The starting design was an antibody Fv of 232 residues, modelled against a Helicobacter toxin of the RelE family, part of a type II toxin-antitoxin system.

Target: MSLGYKILINPKAKKQLQKLDFSLCQRIAKLFDTLQTIGNPRNKGKPLVANLAGFWRYRVGDWRIICEIVDSSNCIYVIDIRHRSEVYK

Starting design: VH: EVQLVQSGAEVKKPGASVKVSCKASGYTLTDFKIHWVRQAPGQGLEWIGGINPDSGRTFYRRKFQGRVTMTADTSTSTVYMELSSLRSEDTAVYYCARRASPFISGFAYWGQGTLVTVSS VL: DVQVTQSPSSLSASVGDRVTITCRSSQSIESEYLSQGLSWYLHKPGKAPQLLIYEVSNRASGVPDRFSGSGSGTDFTLTISSLQPEDFATYYCQQEDYFSSTFGQGTKVEIK

The two are predicted to dock like this:
């Protein structure tokens, strides 16, 4: 039985990840590997509020990884990757 | 240039163990997962599992859980795959492999292969 | 585990022929698992497998344009538009998710 969560990446986020520079891509990949094994993915990152209530956010440098955590299936859905400057939009 | 160089051929008896090495060069080992794939004579490719050398965490195909152990030595840029309780059907060429990028599927880089022969 | 089945298991062809190999997955690649990918490899005895196509339809670096991939859902195709002498080999499809992988059983392409 696997401990932790499976990472699932939606089409938009996959395209975003594939376009990031190599070093950032590596750092995000390391975050995902950690999230799958720490038991509780909410031990990292923060909940989002307002219009994104119910979603979870992780940080890597100036970038935000927007996720939906579904405990019933032990899945983390990566929905969007946003630069800090895009948060005010 | 990314290279994966594996240890030499092994001959083992049933019930023994084998440990195959895969030395990475041309990149930092901890930046990518290393996967292991084998091909038995007359058979197709079979994925065994992989390791994240950064954390040491492993992910094995269910068929191999309990018999396979993968480890990494970052100081020598080398990963290892150990298969225990060997049987004749474990005779195969064993490959290590790596993706081109963490988020682009497909194994772009392969080791040269290591023949493991299990015979009485 | 995901099952991946290739068709045919083998075929005979001549230089210049158009060759088509199909791959069927037991799980859809277009679902919420778009991190999943489908790849194609060429494999010759004594050599490591060579990645030909990744992410369904993208040619790997250095792969000639006679190789193309297509498909969606559970059904995928590798096409060799004009078979060359160096293309006689065994071809494998591979479905991956983020952590795991499954290869098809292979298709041997032999000279007629």
């Amino acid at each position: 039985m696997s401990l932790g969560y499976k990472i699932l990446i939606n089409p938009k986020a996959k395209k975003q990840l594939q376009k990031l520079d190599f070093s950032l891509c590596q750092r995000i990949a390391k975050l995902f590997d950690t999230l799958q094994t720490i038991g509780n993915p909410r031990n990292k990152g923060k909940p989002l509020v307002a219009n994104l209530a119910g979603f979870w956010r992780y940080r890597v440098g100036d970038w935000r990884i927007i996720c939906e955590i579904v405990d019933s299936s032990n899945c983390i859905y990566v929905i969007d990757i946003r630069h800090r400057s895009e948060v005010y939009k | 240039e990314v290279q994966l160089v594996q240890s030499g051929a092994e001959v083992k008896k049933p019930g023994a163990s084998v440990k195959v090495s895969c030395k990475a060069s041309g990149y930092t080992l901890t930046d990518f997962k290393i996967h292991w794939v084998r091909q038995a004579p007359g058979q197709g490719l079979e994925w065994i599992g992989g390791i994240n050398p950064d954390s040491g965490r492993t992910f094995y195909r269910r068929k191999f859980q309990g018999r396979v152990t993968m480890t990494a030595d970052t100081s020598t840029s080398t990963v290892y795959m150990e298969l225990s309780s060997l049987r004749s059907e474990d005779t195969a060429v064993y490959y290590c492999a790596r993706r081109a990028s963490p988020f682009i599927s497909g194994f772009a880089y392969w080791g040269q292969g290591t023949l493991v022969t299990v015979s009485s | 585990d995901v099952q991946v089945t290739q068709s045919p298991s083998s075929l005979s062809a001549s230089v210049g022929d158009r060759v088509t190999i199909t791959c069927r997955s037991s799980q859809s690649i277009e679902s919420e698992y778009l991190s999943q990918g489908l790849s194609w490899y060429l494999h010759k005895p004594g050599k490591a497998p060579q990645l030909l196509i990744y992410e369904v339809s993208n040619r790997a670096s250095g792969v000639p344009d006679r190789f193309s991939g297509s498909g969606s859902g559970t059904d995928f195709t590798l096409t060799i538009s004009s078979l060359q002498p160096e293309d006689f080999a065994t071809y494998y499809c591979q479905q991956e998710d983020y952590f795991s992988s499954t290869f098809g059983q292979g298709t041997k392409v032999e000279i007629k």

The structures and the effects on binding all came from computational prediction, and none was measured. Residues are numbered sequentially along each chain, and those of the binder are marked VH or VL.

The Fv sat across two helical stretches of the toxin and a neighbouring strand. In CDR-H3, VH Phe103 reached in among target Ile9, Leu17, Cys25, Ile28, Ala29 and Phe32, flanked by VH Pro102 and VH Ile104. VH Asp31 formed a salt bridge with target Lys30 and VH Phe32 leaned on target Phe22, while VH Lys33, VH Asn52 and VL Tyr98 converged on target Asp33. On the light-chain side, VL Ser35 paired its backbone with that of target Ile9, and VL Glu55 formed a salt bridge with target Lys14. Each step was made on the current lead, the best design up to that point.

## Step 1: VH 103 and VL 97

Tyrosine went in place of VH Phe103, and threonine in place of VL Asp97. The predicted effect on binding, judged against the starting design, was a large reduction. VH Phe103 had occupied a hydrophobic pocket, whereas VL Asp97 had only grazed target Lys6. The variant could not be placed reliably, so its contacts were unknown. Burying a hydroxyl among nonpolar side chains may have been costly, but the two mutations were not tested apart, and neither was kept.

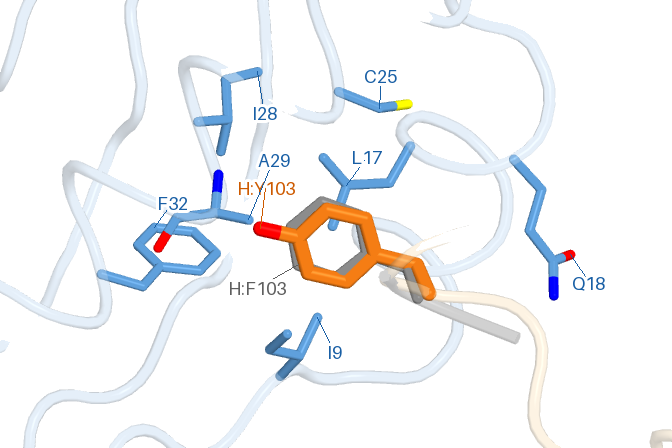
Tyrosine (orange) in place of VH Phe103 (gray), with target residues in blue, including Ile9, Leu17, Ile28 and Phe32. Only one of the repeated predictions is pictured each time, with dashes for its possible hydrogen bonds; the text goes by what most predictions agree on, which may be fewer bonds.

## Step 2: VH 31

Methionine in place of VH Asp31 was a loss for predicted binding. The aspartate had rested against target Gln26 and paired with target Lys30. An uncharged methionine could not replace that salt bridge, which was a plausible cause, although the modelled complex was too uncertain to show it. The starting design remained the current lead.

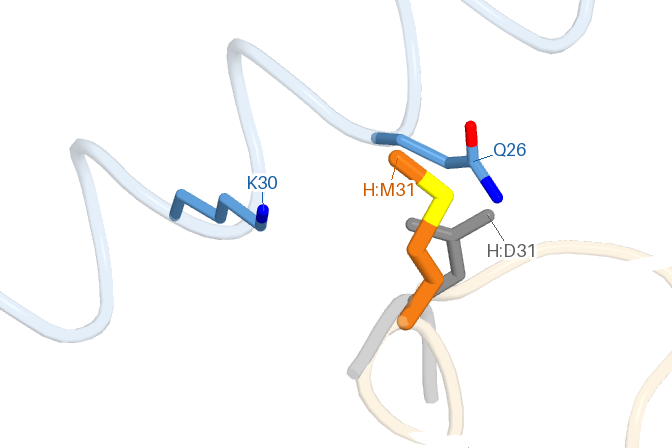
Methionine in place of VH Asp31, with target Gln26 and Lys30.

## Step 3: VH 57

The variant with phenylalanine in place of VH Arg57, set against the current lead, was predicted to be a stronger binder. Both side chains lay against target Thr37 from CDR-H2, and elsewhere VL Ser35 lost its packing against target Ile9, so the contacts did not readily explain the gain. Perhaps a rigid, neutral ring covered the threonine more cheaply than a flexible, charged arginine. This variant became the current lead.

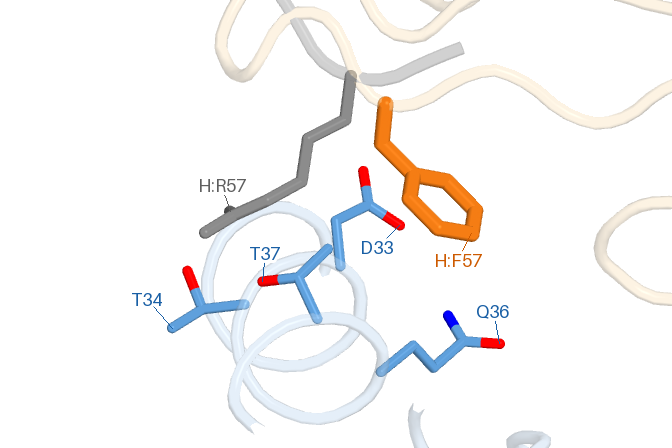
Phenylalanine in place of VH Arg57, with target Asp33, Thr34, Gln36 and Thr37.

## Step 4: VH 54

Tyrosine in place of VH Asp54 left the computed interaction with the target about where it was. The aspartate, also in CDR-H2, had hardly reached target Lys30. The tyrosine lay against it, and VL Ser35 picked up a contact with target Lys14. Aromatic rings often suit the aliphatic stem of a lysine, but the extra contact brought no clear benefit, and the current lead was unchanged.

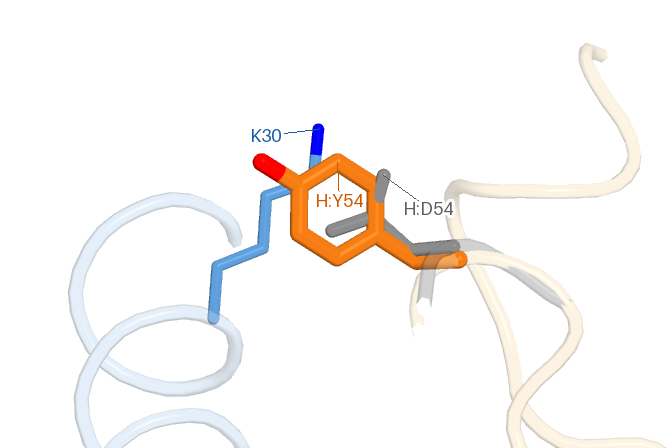
Tyrosine in place of VH Asp54, with target Lys30.

## Step 5: VH 54 and VH 55

Tyrosine in place of VH Asp54 was next combined with asparagine in place of VH Ser55. Judged against the current lead, the modelled effect on binding was an improvement. The tyrosine again met target Lys30, and where the serine had made no lasting contact, the asparagine hydrogen-bonded to the backbone of target Asp33. VL Ser35 also gained packing against target Lys14, and VL Phe99 against target Lys6.

Since the tyrosine alone had been neutral, the asparagine appeared to make the difference, probably through the longer reach of its amide. Whether it needed the tyrosine beside it was not tested. Both mutations were carried forward, joining VH Phe57.

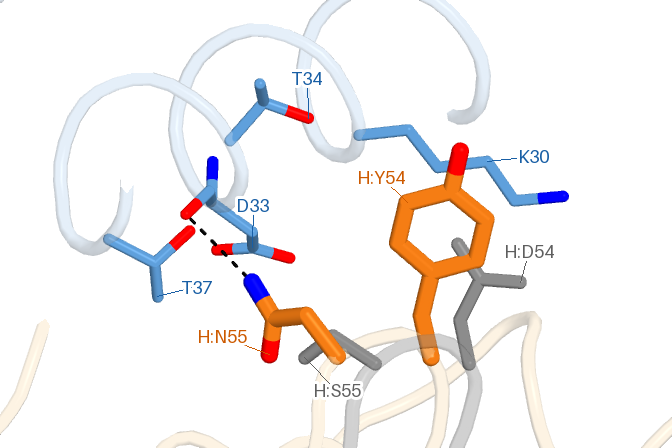
Tyrosine in place of VH Asp54 and asparagine in place of VH Ser55, with target Lys30, Asp33, Thr34 and Thr37.

## Step 6: VL 35

Arginine in place of VL Ser35 was binding-neutral in the prediction. The serine had made a backbone hydrogen bond with target Ile9 and touched target Pro11 and Lys14, whereas the arginine found no steady partner. VL Phe99 also lost contact with target Gln36. However, VL Tyr33 settled onto target Leu8, Ile9 and Asn10, suggesting that CDR-L1 compensated by sitting differently. The serine was retained.

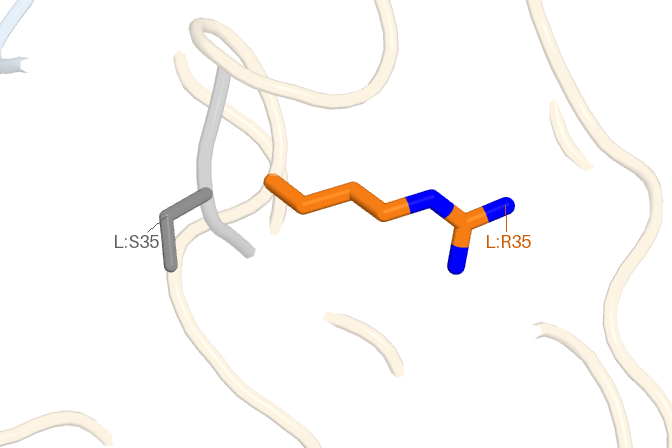
Arginine in place of VL Ser35, with the previous binder superimposed on the new pose and no target residue near enough to show.

## Step 7: VL 55

With tyrosine in place of VL Glu55, the Fv was expected to bind far more weakly than the current lead. The glutamate, in CDR-L2, had formed a salt bridge with target Lys14 and a hydrogen bond with target Gln18, while the tyrosine merely rested on the lysine. The hydrogen bonds from VH Asn55 to target Asp33 and from VL Ser35 to target Ile9 also went, as did the contact of VH Ile104 with target Gln18. New packing of VL Tyr33 along target Leu8 to Asn10 apparently could not repay these losses, and the mutation was dropped.

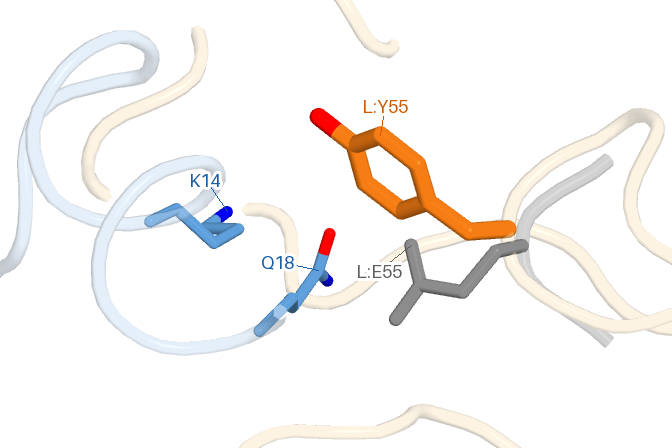
Tyrosine in place of VL Glu55, with target Lys14 and Gln18.

## Step 8: VH 32 and VL 33

Tryptophan in place of VH Phe32, together with leucine in place of VL Tyr33, greatly weakened the predicted interaction. The tryptophan still met target Phe22, as the phenylalanine had. The leucine gave up the tyrosine's contact with target Tyr77 and found no other, and nearby VL Ser35 came away from target Pro11 and Lys14. The visible losses were thus in CDR-L1, but a cost from the bulkier tryptophan could not be excluded. Neither was kept.

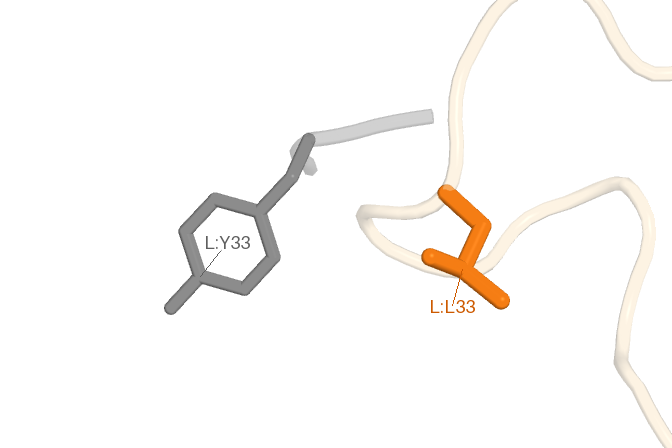
Leucine in place of VL Tyr33, with the previous binder overlaid on the new pose and no target residue within drawing range.

## Step 9: VH 103

The computed effect of valine in place of VH Phe103 was a large reduction in binding relative to the current lead. The phenylalanine had filled the pocket between the target's helices and strand, with its backbone hydrogen-bonded to target Gln18. No trustworthy pose emerged for the valine variant, which was discarded. Hydrophobic character alone seemed insufficient here, presumably because a short, branched side chain could not fill the space of the ring.

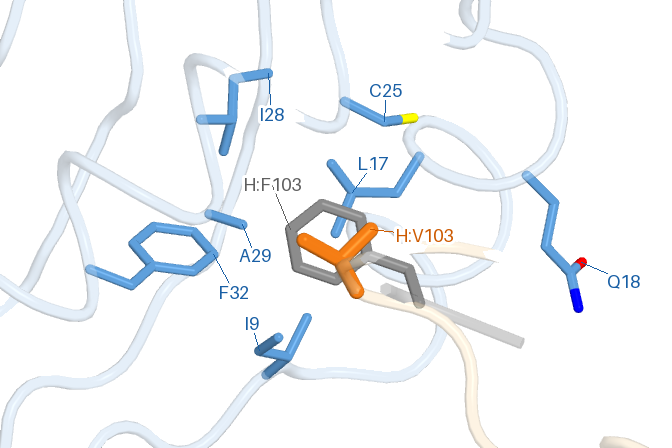
Valine in place of VH Phe103, with target Ile9, Leu17, Gln18, Cys25, Ile28, Ala29 and Phe32.

## Step 10: VH 31 and VH 57

Tyrosine in place of VH Asp31, with arginine back in place of VH Phe57, was a heavy loss for predicted binding. The first mutation removed the charge that paired with target Lys30. The second removed a ring that by then touched target Leu3, Gln36 and Thr37. The new complex was too uncertain to read. Steps 2 and 3 suggested that both mutations could have contributed, and the current lead stood.

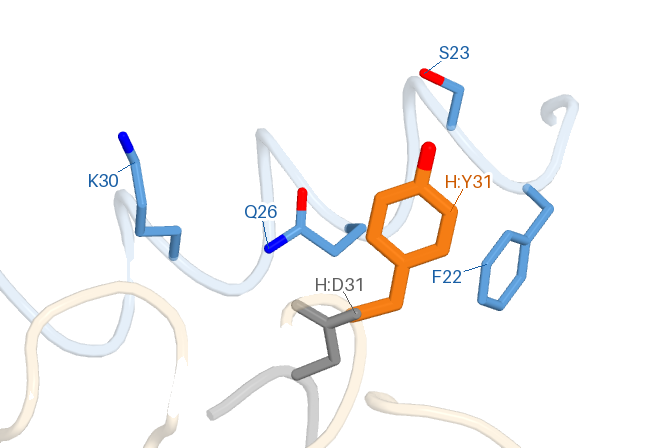
Tyrosine in place of VH Asp31, with target Phe22, Ser23, Gln26 and Lys30.

## Step 11: VH 31 and VH 103

The variant with phenylalanine in place of VH Asp31 and isoleucine in place of VH Phe103 was modelled as a much weaker binder than the current lead. VH Phe31 still touched target Gln26 but had no salt bridge to target Lys30. VH Ile103 reached target Leu17, Ala29 and Phe32, yet missed target Ile9, Cys25 and Ile28 and lost the backbone bond to target Gln18.

Elsewhere, VL Ser35 left target Pro11 and Lys14, which were picked up by VL Glu32 and VH Ile104 respectively. An underfilled pocket and a missing charge pair were both plausible causes, and neither mutation was carried forward.

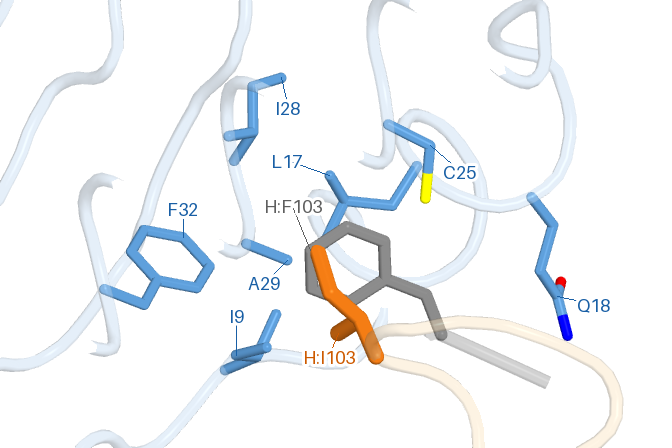
Isoleucine in place of VH Phe103, with target residues including Ile9, Leu17, Ala29 and Phe32.

## Step 12: VH 32 and VH 104

Isoleucine in place of VH Phe32 and serine in place of VH Ile104 sharply weakened the computed interaction. VH Ile32 did not hold the ring's contact with target Phe22, although VH Ser101 now touched that residue. VH Ser104 only brushed target Gln18, against which the original isoleucine had packed. Both mutations stripped nonpolar surface from the interface, a likely cost that could not be divided between them. The pair was set aside.

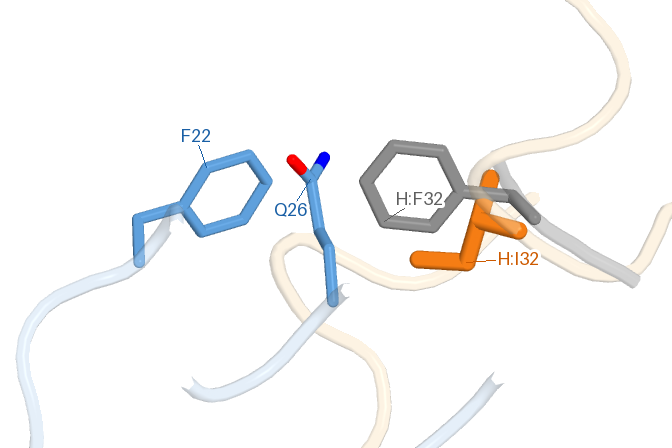
Isoleucine in place of VH Phe32, with target Phe22 and Gln26.

## Step 13: VL 99

Aspartate in place of VL Phe99 was a gain for predicted binding. The phenylalanine, in CDR-L3, had lain against target Lys6 and Gln36, and the aspartate exchanged that packing for a hydrogen bond to the glutamine. A small carboxylate probably suited this polar patch, with its amide and nearby positive charge, better than a hydrophobic ring did. The mutation joined the three CDR-H2 changes in the current lead.

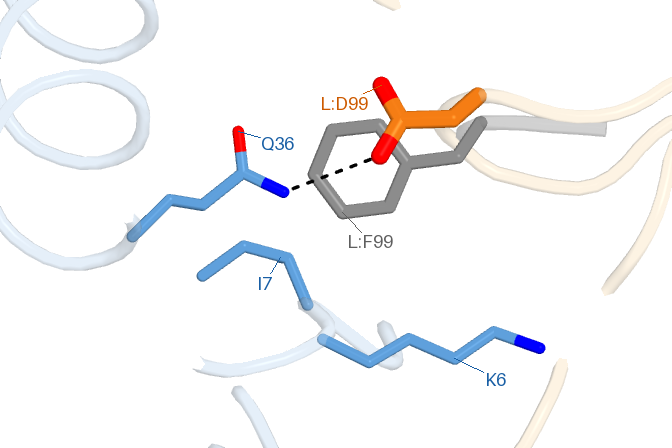
Aspartate in place of VL Phe99, with target Lys6, Ile7 and Gln36.

## Step 14: VH 58 and VL 98

The variant with valine in place of VH Thr58 and glutamate in place of VL Tyr98 was predicted to bind about as well as the current lead. The tyrosine had covered target Ile7, Ile9 and Phe32 and hydrogen-bonded to target Asp33, whereas the glutamate kept only target Ile9. VH Asp31 also lost its packing against target Gln26, and VL Asp99 its bond to target Gln36.

In return, the backbone of VH Val58 bonded to target Ser2, where the threonine had only skimmed target Met1, and VH Asn55 gained contacts with target Gln36 and Thr37. The gains and losses may have cancelled. Neither mutation was adopted.

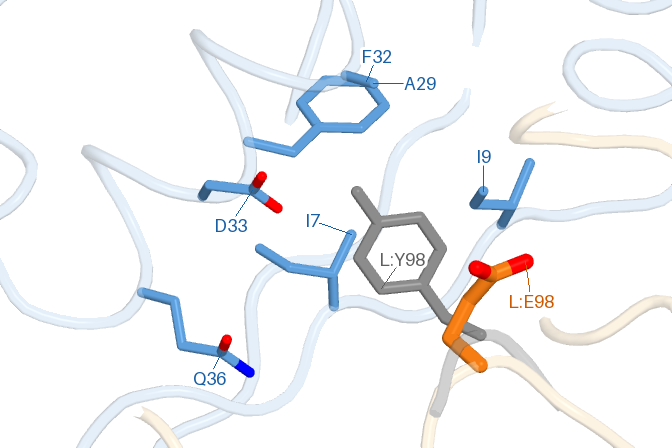
Glutamate in place of VL Tyr98, with target residues including Ile7, Ile9, Phe32 and Asp33.

## Step 15: VL 55

Tryptophan in place of VL Glu55 severely weakened the modelled interaction. The indole touched target Lys14 and Gln18, but without the glutamate's salt bridge and hydrogen bond. Target Gln18 also lost its contacts with the backbone of VH Phe103 and with VH Ile104, while VL Glu30 left target Pro11 and VL Tyr33 gained target Asn10. As with tyrosine in step 7, a large neutral ring seemed both to remove a charge pair and to disturb neighbouring CDR-H3. The glutamate stayed.

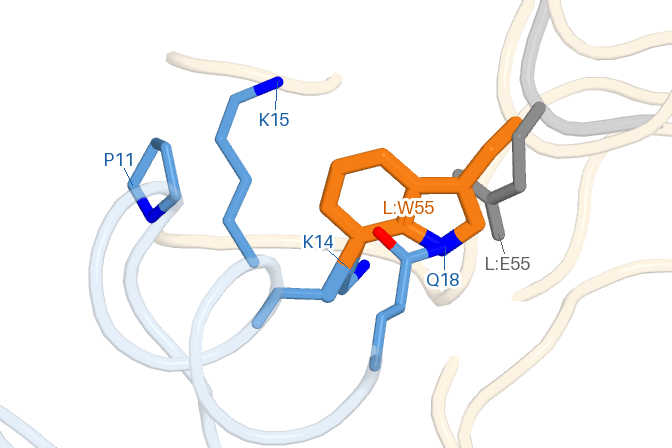
Tryptophan in place of VL Glu55, with target Pro11, Lys14, Lys15 and Gln18.

## The final design and the target's preferences

The best design was the one from step 13, predicted to bind far better than the start. It carried tyrosine in place of VH Asp54, asparagine in place of VH Ser55, phenylalanine in place of VH Arg57 and aspartate in place of VL Phe99.

Final design: VH: EVQLVQSGAEVKKPGASVKVSCKASGYTLTDFKIHWVRQAPGQGLEWIGGINPYNGFTFYRRKFQGRVTMTADTSTSTVYMELSSLRSEDTAVYYCARRASPFISGFAYWGQGTLVTVSS VL: DVQVTQSPSSLSASVGDRVTITCRSSQSIESEYLSQGLSWYLHKPGKAPQLLIYEVSNRASGVPDRFSGSGSGTDFTLTISSLQPEDFATYYCQQEDYDSSTFGQGTKVEIK

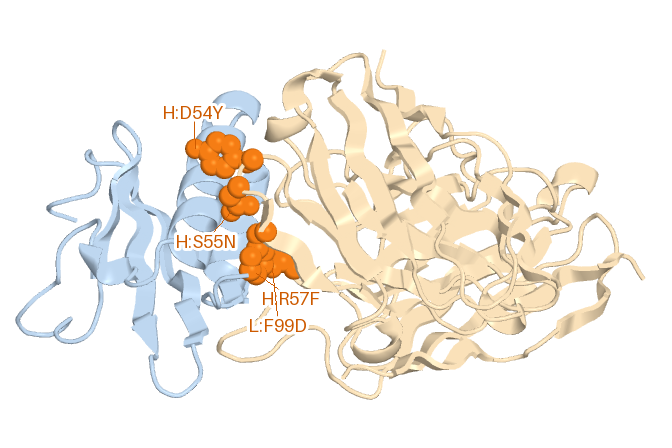
The whole final complex, with the target pale blue, the binder pale orange and the side chains that differ from the start as orange spheres.

The predictions favored a hydrophobic centre flanked by charge pairs. That meant phenylalanine at VH 103 to fill the pocket lined by target Ile9, Leu17 and Phe32, aspartate at VH 31 for target Lys30, and glutamate at VL 55 for target Lys14 and Gln18. Phenylalanine at VH 32, isoleucine at VH 104 and tyrosine at VL 33 also looked worth keeping, though they were changed only in double mutants.

The predicted gains came around target Asp33 to Thr37: a phenyl ring at VH 57, an amide at VH 55 able to reach the target backbone (with tyrosine at VH 54), and a small acid at VL 99. VL 35 and VL 98 tolerated the changes tried, with other contacts forming in their stead. The predictions argued against smaller aliphatic residues in the central pocket, and possibly against a hydroxyl there, and against trading the acid at VH 31 or VL 55 for a bulky neutral side chain, even one that still touched the target.